Substitutions in a nanobody designed against YbeY

The target was endoribonuclease YbeY from Candidatus Uhrbacteria: MLKADWSNSPLSEKSQMEILREVSLILKIKKDLLVSLAFVSPAIIKKLNGNYRGKDKVTDVLSFPFINVDNLVGEVLVCLEQAKKQAEEFQHSLEEEITILLVHGLIHLFGFDHLKKLEAEKMFALQKKVLKKLDIDWEIPEAG

The starting nanobody, numbered sequentially along its chain, was: EVQLVESGGGLVQAGGSLRLSCVASGIIDGDFPTAWYRQPPGNERDWVATILITRTAYADSVKGRFTVSRDNAKNTLYLQMNSLEPEDTATYYCWDNRNRIWGQGTLVTVSS

This is the structural model for those sequences.
Amino acid sequence: MLKADWSNSPLSEKSQMEILREVSLILKIKKDLLVSLAFVSPAIIKKLNGNYRGKDKVTDVLSFPFINVDNLVGEVLVCLEQAKKQAEEFQHSLEEEITILLVHGLIHLFGFDHLKKLEAEKMFALQKKVLKKLDIDWEIPEAG
Amino acid sequence: EVQLVESGGGLVQAGGSLRLSCVASGIIDGDFPTAWYRQPPGNERDWVATILITRTAYADSVKGRFTVSRDNAKNTLYLQMNSLEPEDTATYYCWDNRNRIWGQGTLVTVSS
């Protein structure tokens, strides 16, 4: 079962637990694993995106897997302000958009070593399945 | 070509304190070593502490005694070790999670 330390979360404890539960089930996580989940400013995520991905711009979510630590899987950072913009653009609630970004970031965290080939379609399919269990009808993005 | 260099190890009496440093070369933008590990004599390498983006994490055996910190201007990760015990005797390594590299290690010996 995934366990999380949350920083600055706008989600209720019920929503937090449901997200972790459904991700744990779809990824078949059988032992307790820890993830850090935080909501950060546009300035912070822009700096991190530049430092880690070479892109000097704001992004919506970043995943930082941690290797060689038994129980600590890594950290997922969501930009709350970017999520607000995307919720308006996609015409769904802020809570739904945050859930989409968190599920994406969590699944990416476990697929870090396998992302280079055809794994993107598999990851999006897992993401769609989790979101459906959370009552979110999400469309897989077009390739590109 | 990132290299990690630990320093500050040595001999210390039980109850004493020591501060380890890990300097990353070849990284300007603050891409730091992210964790400390230790390898006691004749044993496997054990996790000690990690700086994540938003928080720090510690192994239970060092909580309350060790503090990890970072100086971004100097590309340096620190490990402040207080209330040292003989069981803390080990070679201490820093780990850079981004580049997946280890430092050379610095030996800490805690005598009774």

All structures and binding changes here were computational predictions, not experimental observations.

1. The first round paired T34I in the binder's CDR1 with R100Y in CDR3. T34 had rested against target F66, and R100 against target I67, both in the same loop. With these swapped in, the binder ended up weaker in the prediction. Y100 still reached I67, but I34 had no consistent contact. Binder D31 gained a salt bridge to target K47, while binder F32 and P33 met target Y52 and F66, respectively. These gains left the loss unexplained, and neither substitution could be blamed individually.

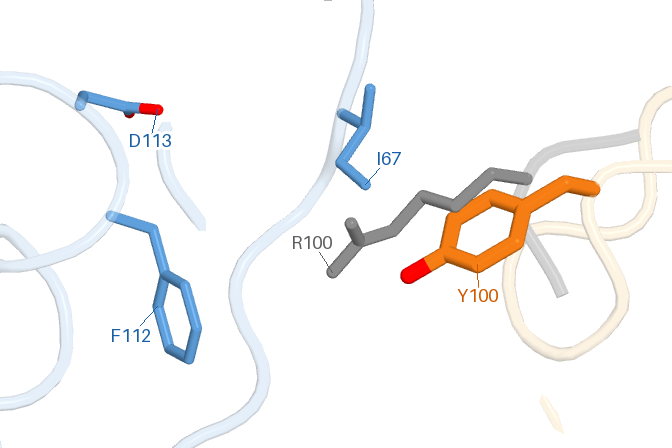
R100Y near target I67, F112 and D113, with the old side chain gray, the new one orange and target residues blue. Here and below, any dashes link polar atoms that lie close in one sampled model; the text counts only contacts that most of the models share.

2. R55K changed a CDR2 arginine that lay against target strand residues D5 and S36, hydrogen bonding to the D5 backbone and to S7 and S36. Introduced into the running best, it produced no net change in predicted binding. Lysine reproduced those interactions, with some contacts gained and lost elsewhere. Another long, positively charged hydrogen bond donor was apparently an adequate substitute.

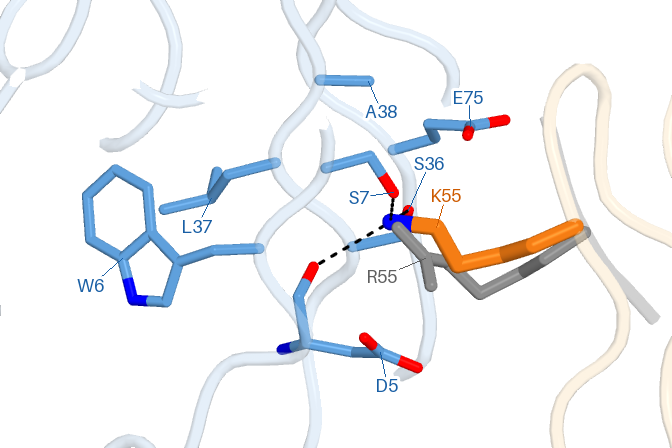
R55K with target D5, W6, S7, S36 and E75.

3. D29Y replaced a CDR1 aspartate that only grazed target N51. For the binder carrying it, the modelled association was on par with the running best. Y29 found no lasting partner, so the added ring probably had nothing to bury itself against.

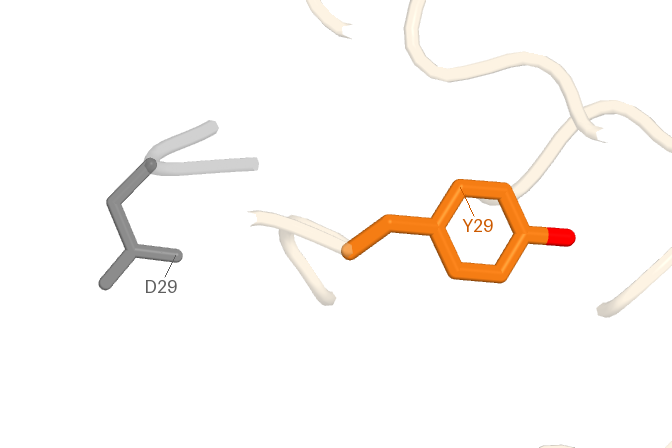
D29Y, with the old binder overlaid on the new pose and no target residue close enough to draw.

4. R55I returned to the arginine that hydrogen bonded to target D5, S7 and S36. In this variant, the predicted bond with the target was weaker than in the running best, still the starting design. Isoleucine touched D5 and S36 but made none of those hydrogen bonds, and binder I53 and T54 lost packing against target E75. Since lysine had been tolerated, this site seemed to need a polar tip on a long side chain.

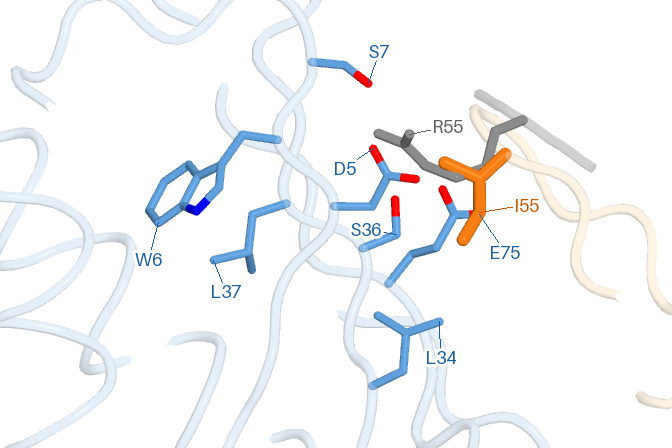
R55I with target D5, S7, S36 and E75.

5. D29E lengthened the acidic side chain that brushed target N51. With glutamate swapped in, the binder was predicted to bind much like the running best. E29 held no stable contact. As with tyrosine, the likely explanation was that this position sat too far out for extra reach to help.

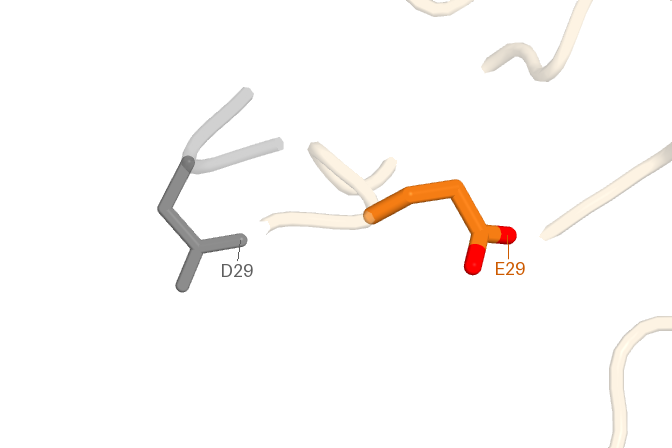
D29E, with the old binder superimposed on the new pose and no target residue near enough to show.

6. N97V altered a CDR3 asparagine that lay against target F66 and hydrogen bonded to the backbone of P65 and I67 on either side. Introduced into the running best, it produced a loss in computed binding. Valine kept the F66 contact but had no polar group for the backbone, and binder R100 came away from I67. The asparagine's amide had probably been fastening CDR3 to this stretch of the target.

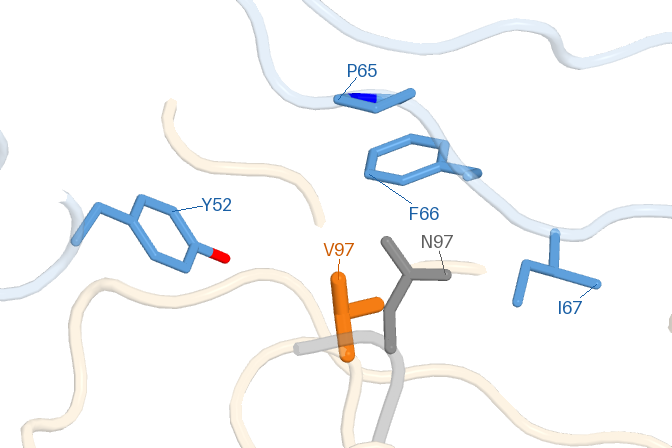
N97V with target Y52, P65, F66 and I67.

7. T34V exchanged a hydroxyl for a methyl on the threonine touching target F66. The variant's predicted association was on par with the running best. V34 lacked a regular contact, while neighboring P33 picked up F66 and binder F32 met target Y52. The threonine's contact thus looked dispensable, or easily made up by its neighbors.

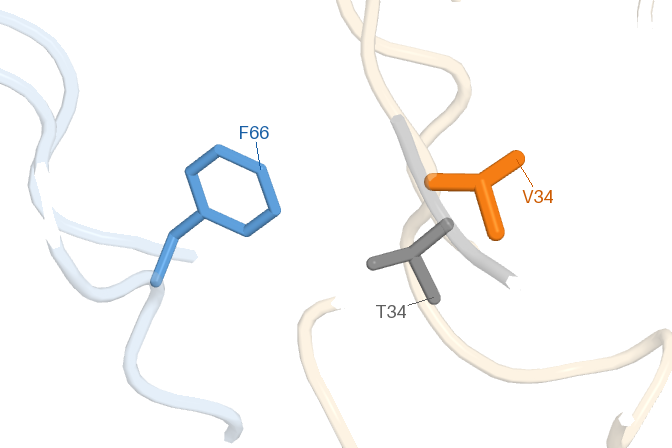
T34V beside target F66.

8. P33I changed a CDR1 proline that had no persistent target contact in the running best. In this variant, the modelled bond with the target was stronger, and it became the new running best. I33 settled against target F66, a ring already surrounded by binder A35, T50, W95 and N97. A branched hydrocarbon probably covered that aromatic surface better than proline could, though releasing proline's backbone constraint may also have helped.

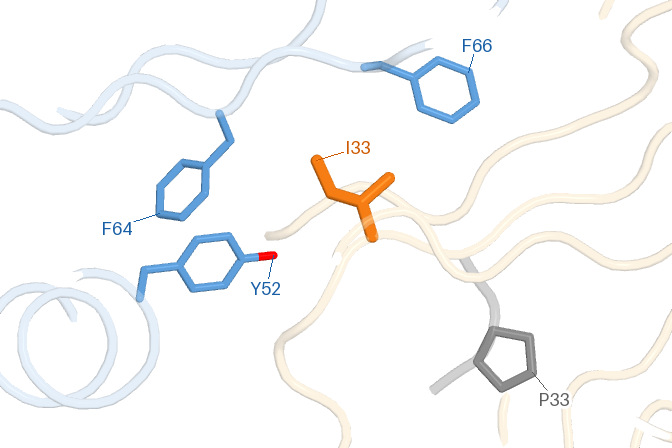
P33I with target Y52, F64 and F66, the old binder laid over the new pose.

9. This round combined D29P in CDR1 with A57Y in CDR2. D29 had only skimmed target N51, and A57 target L72. With both swapped in, the binder ended up far stronger in the prediction, and both were carried forward. P29 remained marginal, whereas Y57 hydrogen bonded to target D5 and lay against D5, L34 and L72. Binder R55 gave up target S36 and gained a hydrogen bond to the W6 backbone. Tyrosine plausibly suited this mixed patch by offering a ring to the leucines and a hydroxyl to the aspartate, but the pairing did not separate its share from proline's.

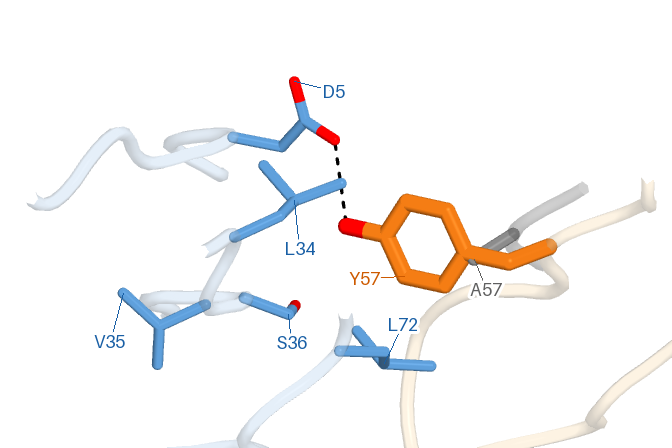
A57Y with target D5, L34, V35, S36 and L72.

10. I33M replaced the isoleucine that by now contacted both target F64 and F66. Introduced into the running best, it produced no net change in predicted binding, and isoleucine stayed. Methionine reached the same rings, and binder L52 added a contact with F66. The site seemed to accept a sizeable hydrophobic side chain, whether branched or straight.

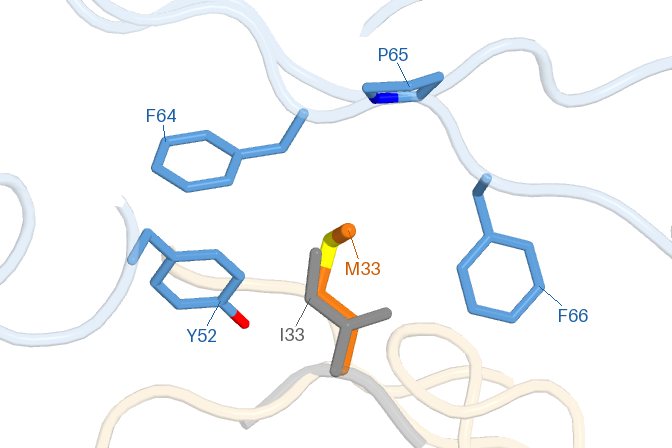
I33M with target Y52, F64, P65 and F66.

11. Y57N replaced the tyrosine that hydrogen bonded to target D5 and covered L34 and L72. For the binder carrying it, association was computed to be disfavored relative to the running best. Asparagine made only glancing contact with those residues, and a new salt bridge from binder R55 to D5 did not make up the difference. Polarity without the ring's size and reach was apparently insufficient. Because P29 was unchanged, this supported a contribution from Y57 itself in round 9.

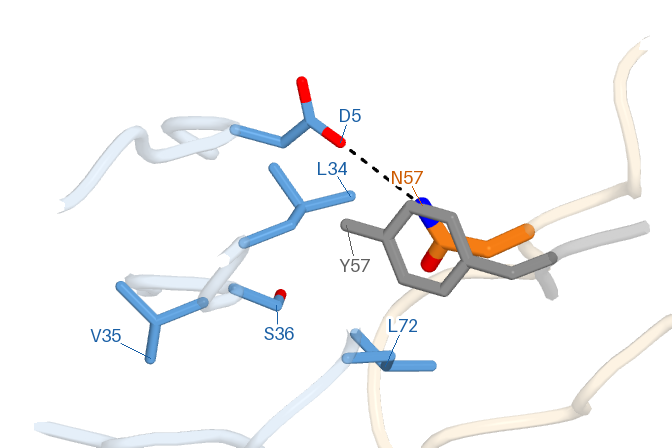
Y57N with target D5, L34 and L72.

12. T54G removed a CDR2 side chain that sat against target strand residues A38 and E75; the threonine hydrogen bonded to E75 through both its side chain and its backbone. In this variant, the predicted bond with the target was far weaker than in the running best. G54 had no steady contact and the whole pose shifted, with binder I33 losing target F64 and F66 and binder A35 losing F66. Threonine had probably anchored CDR2, and glycine's flexibility may have compounded the loss of the side chain.

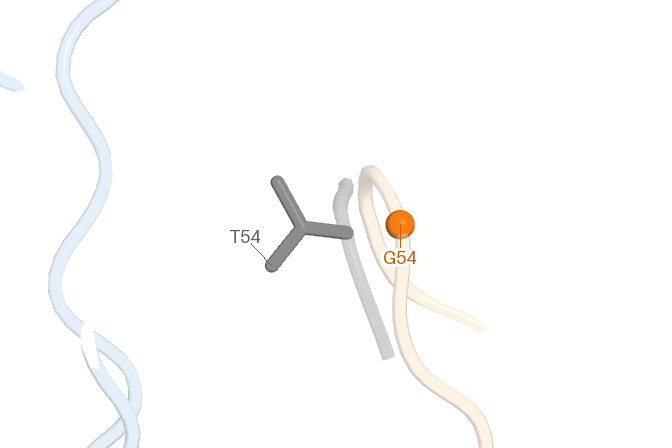
T54G, with the old binder overlaid on the new pose and no target residue within drawing range.

13. I28V and T34R were made together in CDR1, where neither old residue had a stable target contact in the running best. With the pair swapped in, the binder ended up stronger in the model, and this became the running best. Neither new side chain engaged the target consistently either. Instead, binder D31 gained contact with target L48 and a backbone hydrogen bond to N51, both helix residues. The benefit may have come indirectly through the shape of CDR1, and could not be assigned to one substitution.

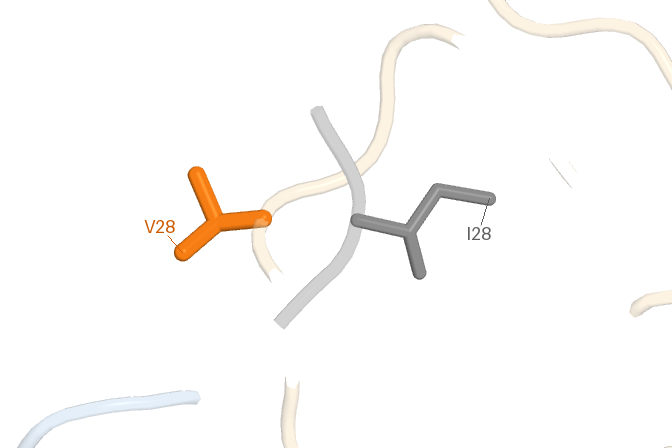
I28V, with no target residue close enough to draw.

14. T50I changed a CDR2 threonine nestled against target loop residues F66 and L72. Introduced into the running best, it produced no net change in computed binding and was not kept. Isoleucine retained both contacts and also reached target V69. The hydroxyl seemed unnecessary here, but the extra hydrophobic contact brought no evident advantage.

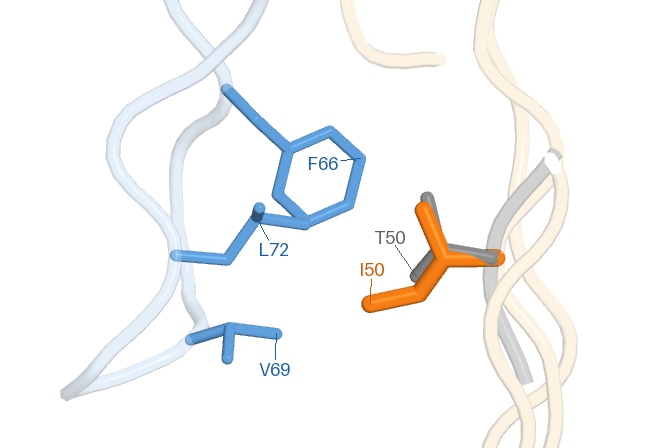
T50I with target F66, V69 and L72.

15. R98T and R100P replaced both CDR3 arginines. R98 had hydrogen bonded to the backbone of target N51 and leaned on Y52, while R100 touched target I67. For the binder carrying both, the predicted association was disfavored relative to the running best. T98 and P100 kept the Y52 and I67 contacts, but the hydrogen bonds to N51 from position 98 and from binder D31 disappeared. A looser hold on the helix was a plausible cause, as was proline distorting CDR3; the pair could not distinguish them.

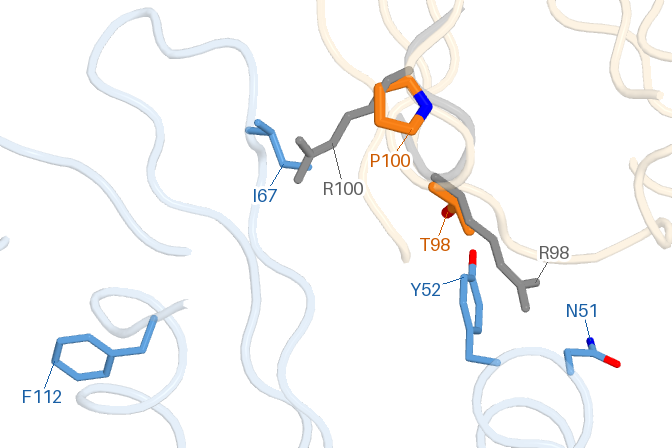
R98T and R100P with target N51, Y52, I67 and F112.

16. T50F and Y57L both fell in CDR2. T50 had contacted target F66 and L72, while Y57 spanned target D5, L34 and L72 and hydrogen bonded to D5. In this variant, the modelled bond with the target was far weaker than in the running best. F50 kept the threonine's partners, but L57 only touched D5, without a hydrogen bond. Binder A35 lost target F66, and framework residue Y37 lost its hydrogen bond to the target's N68 backbone. Removing tyrosine probably hurt, as in round 11, and phenylalanine may have crowded the loop, though their effects were not separated.

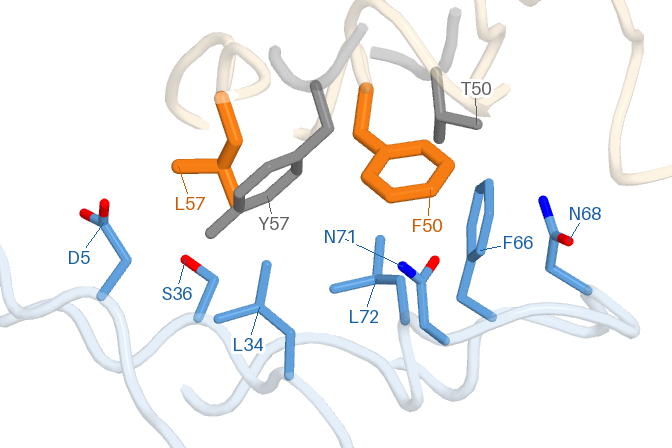
Y57L and T50F with target D5, L34, F66, N68 and L72.

17. T54R replaced the threonine that rested on target A38 and held E75 through side-chain and backbone hydrogen bonds. With arginine swapped in, the binder ended up weaker in the prediction. R54 kept the backbone bond and extended its contacts to target V40 and L77, but lost the side-chain hydrogen bond and formed no salt bridge with E75. Taken with the glycine result, this suggested that a compact, well-placed hydroxyl mattered more than bulk or opposite charge.

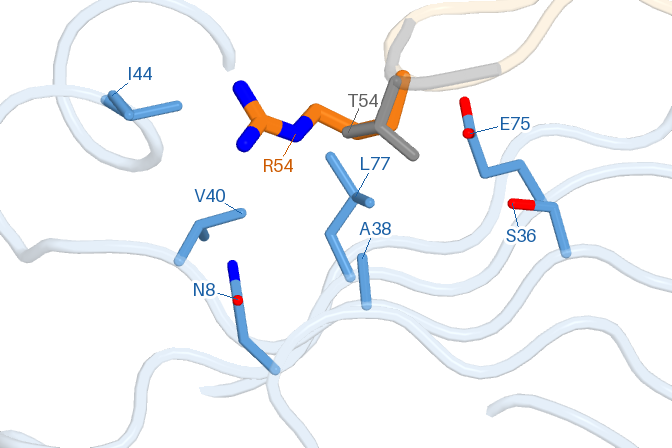
T54R with target A38, V40, E75 and L77.

The best design overall came from round 13 and carried I28V, D29P, P33I, T34R and A57Y. It was predicted to bind far better than the start, with a confidently modelled interface.

Its sequence was: EVQLVESGGGLVQAGGSLRLSCVASGIVPGDFIRAWYRQPPGNERDWVATILITRTYYADSVKGRFTVSRDNAKNTLYLQMNSLEPEDTATYYCWDNRNRIWGQGTLVTVSS

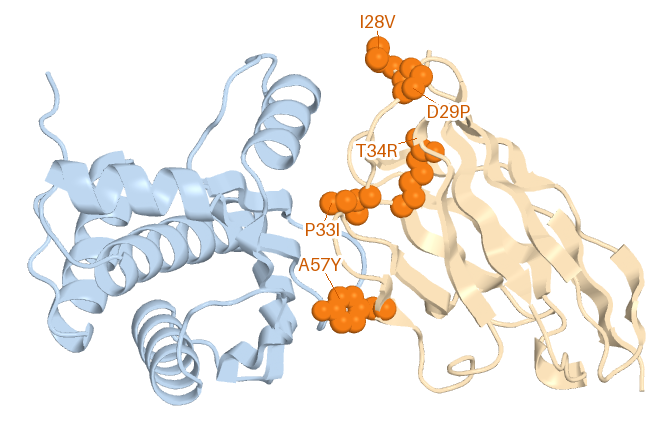
The final complex, with the target pale blue, the binder pale orange and side chains differing from the start as orange spheres.

On this target, the predictions favored hydrophobic cover around F64 and F66, with isoleucine or methionine at binder position 33 and threonine or isoleucine at 50. They also favored well-placed polar groups: binder T54 against target E75, N97 against the target backbone flanking F66, and arginine or lysine at 55 near target D5 and S7. Tyrosine at binder position 57 best served the mixed patch of target D5, L34 and L72.

Binder D31 and R98 held the target helix at N51 and Y52, while binder Y37, W47, I53 and W95 also contributed contacts, although none of these was changed on its own. The predictions argued against purely hydrophobic replacements at 55 or 97, glycine or arginine at 54, and smaller substitutes for Y57. Larger side chains at 29 offered no predicted benefit, and extra contacts generally failed to compensate when an existing side-chain hydrogen bond was removed by substitution.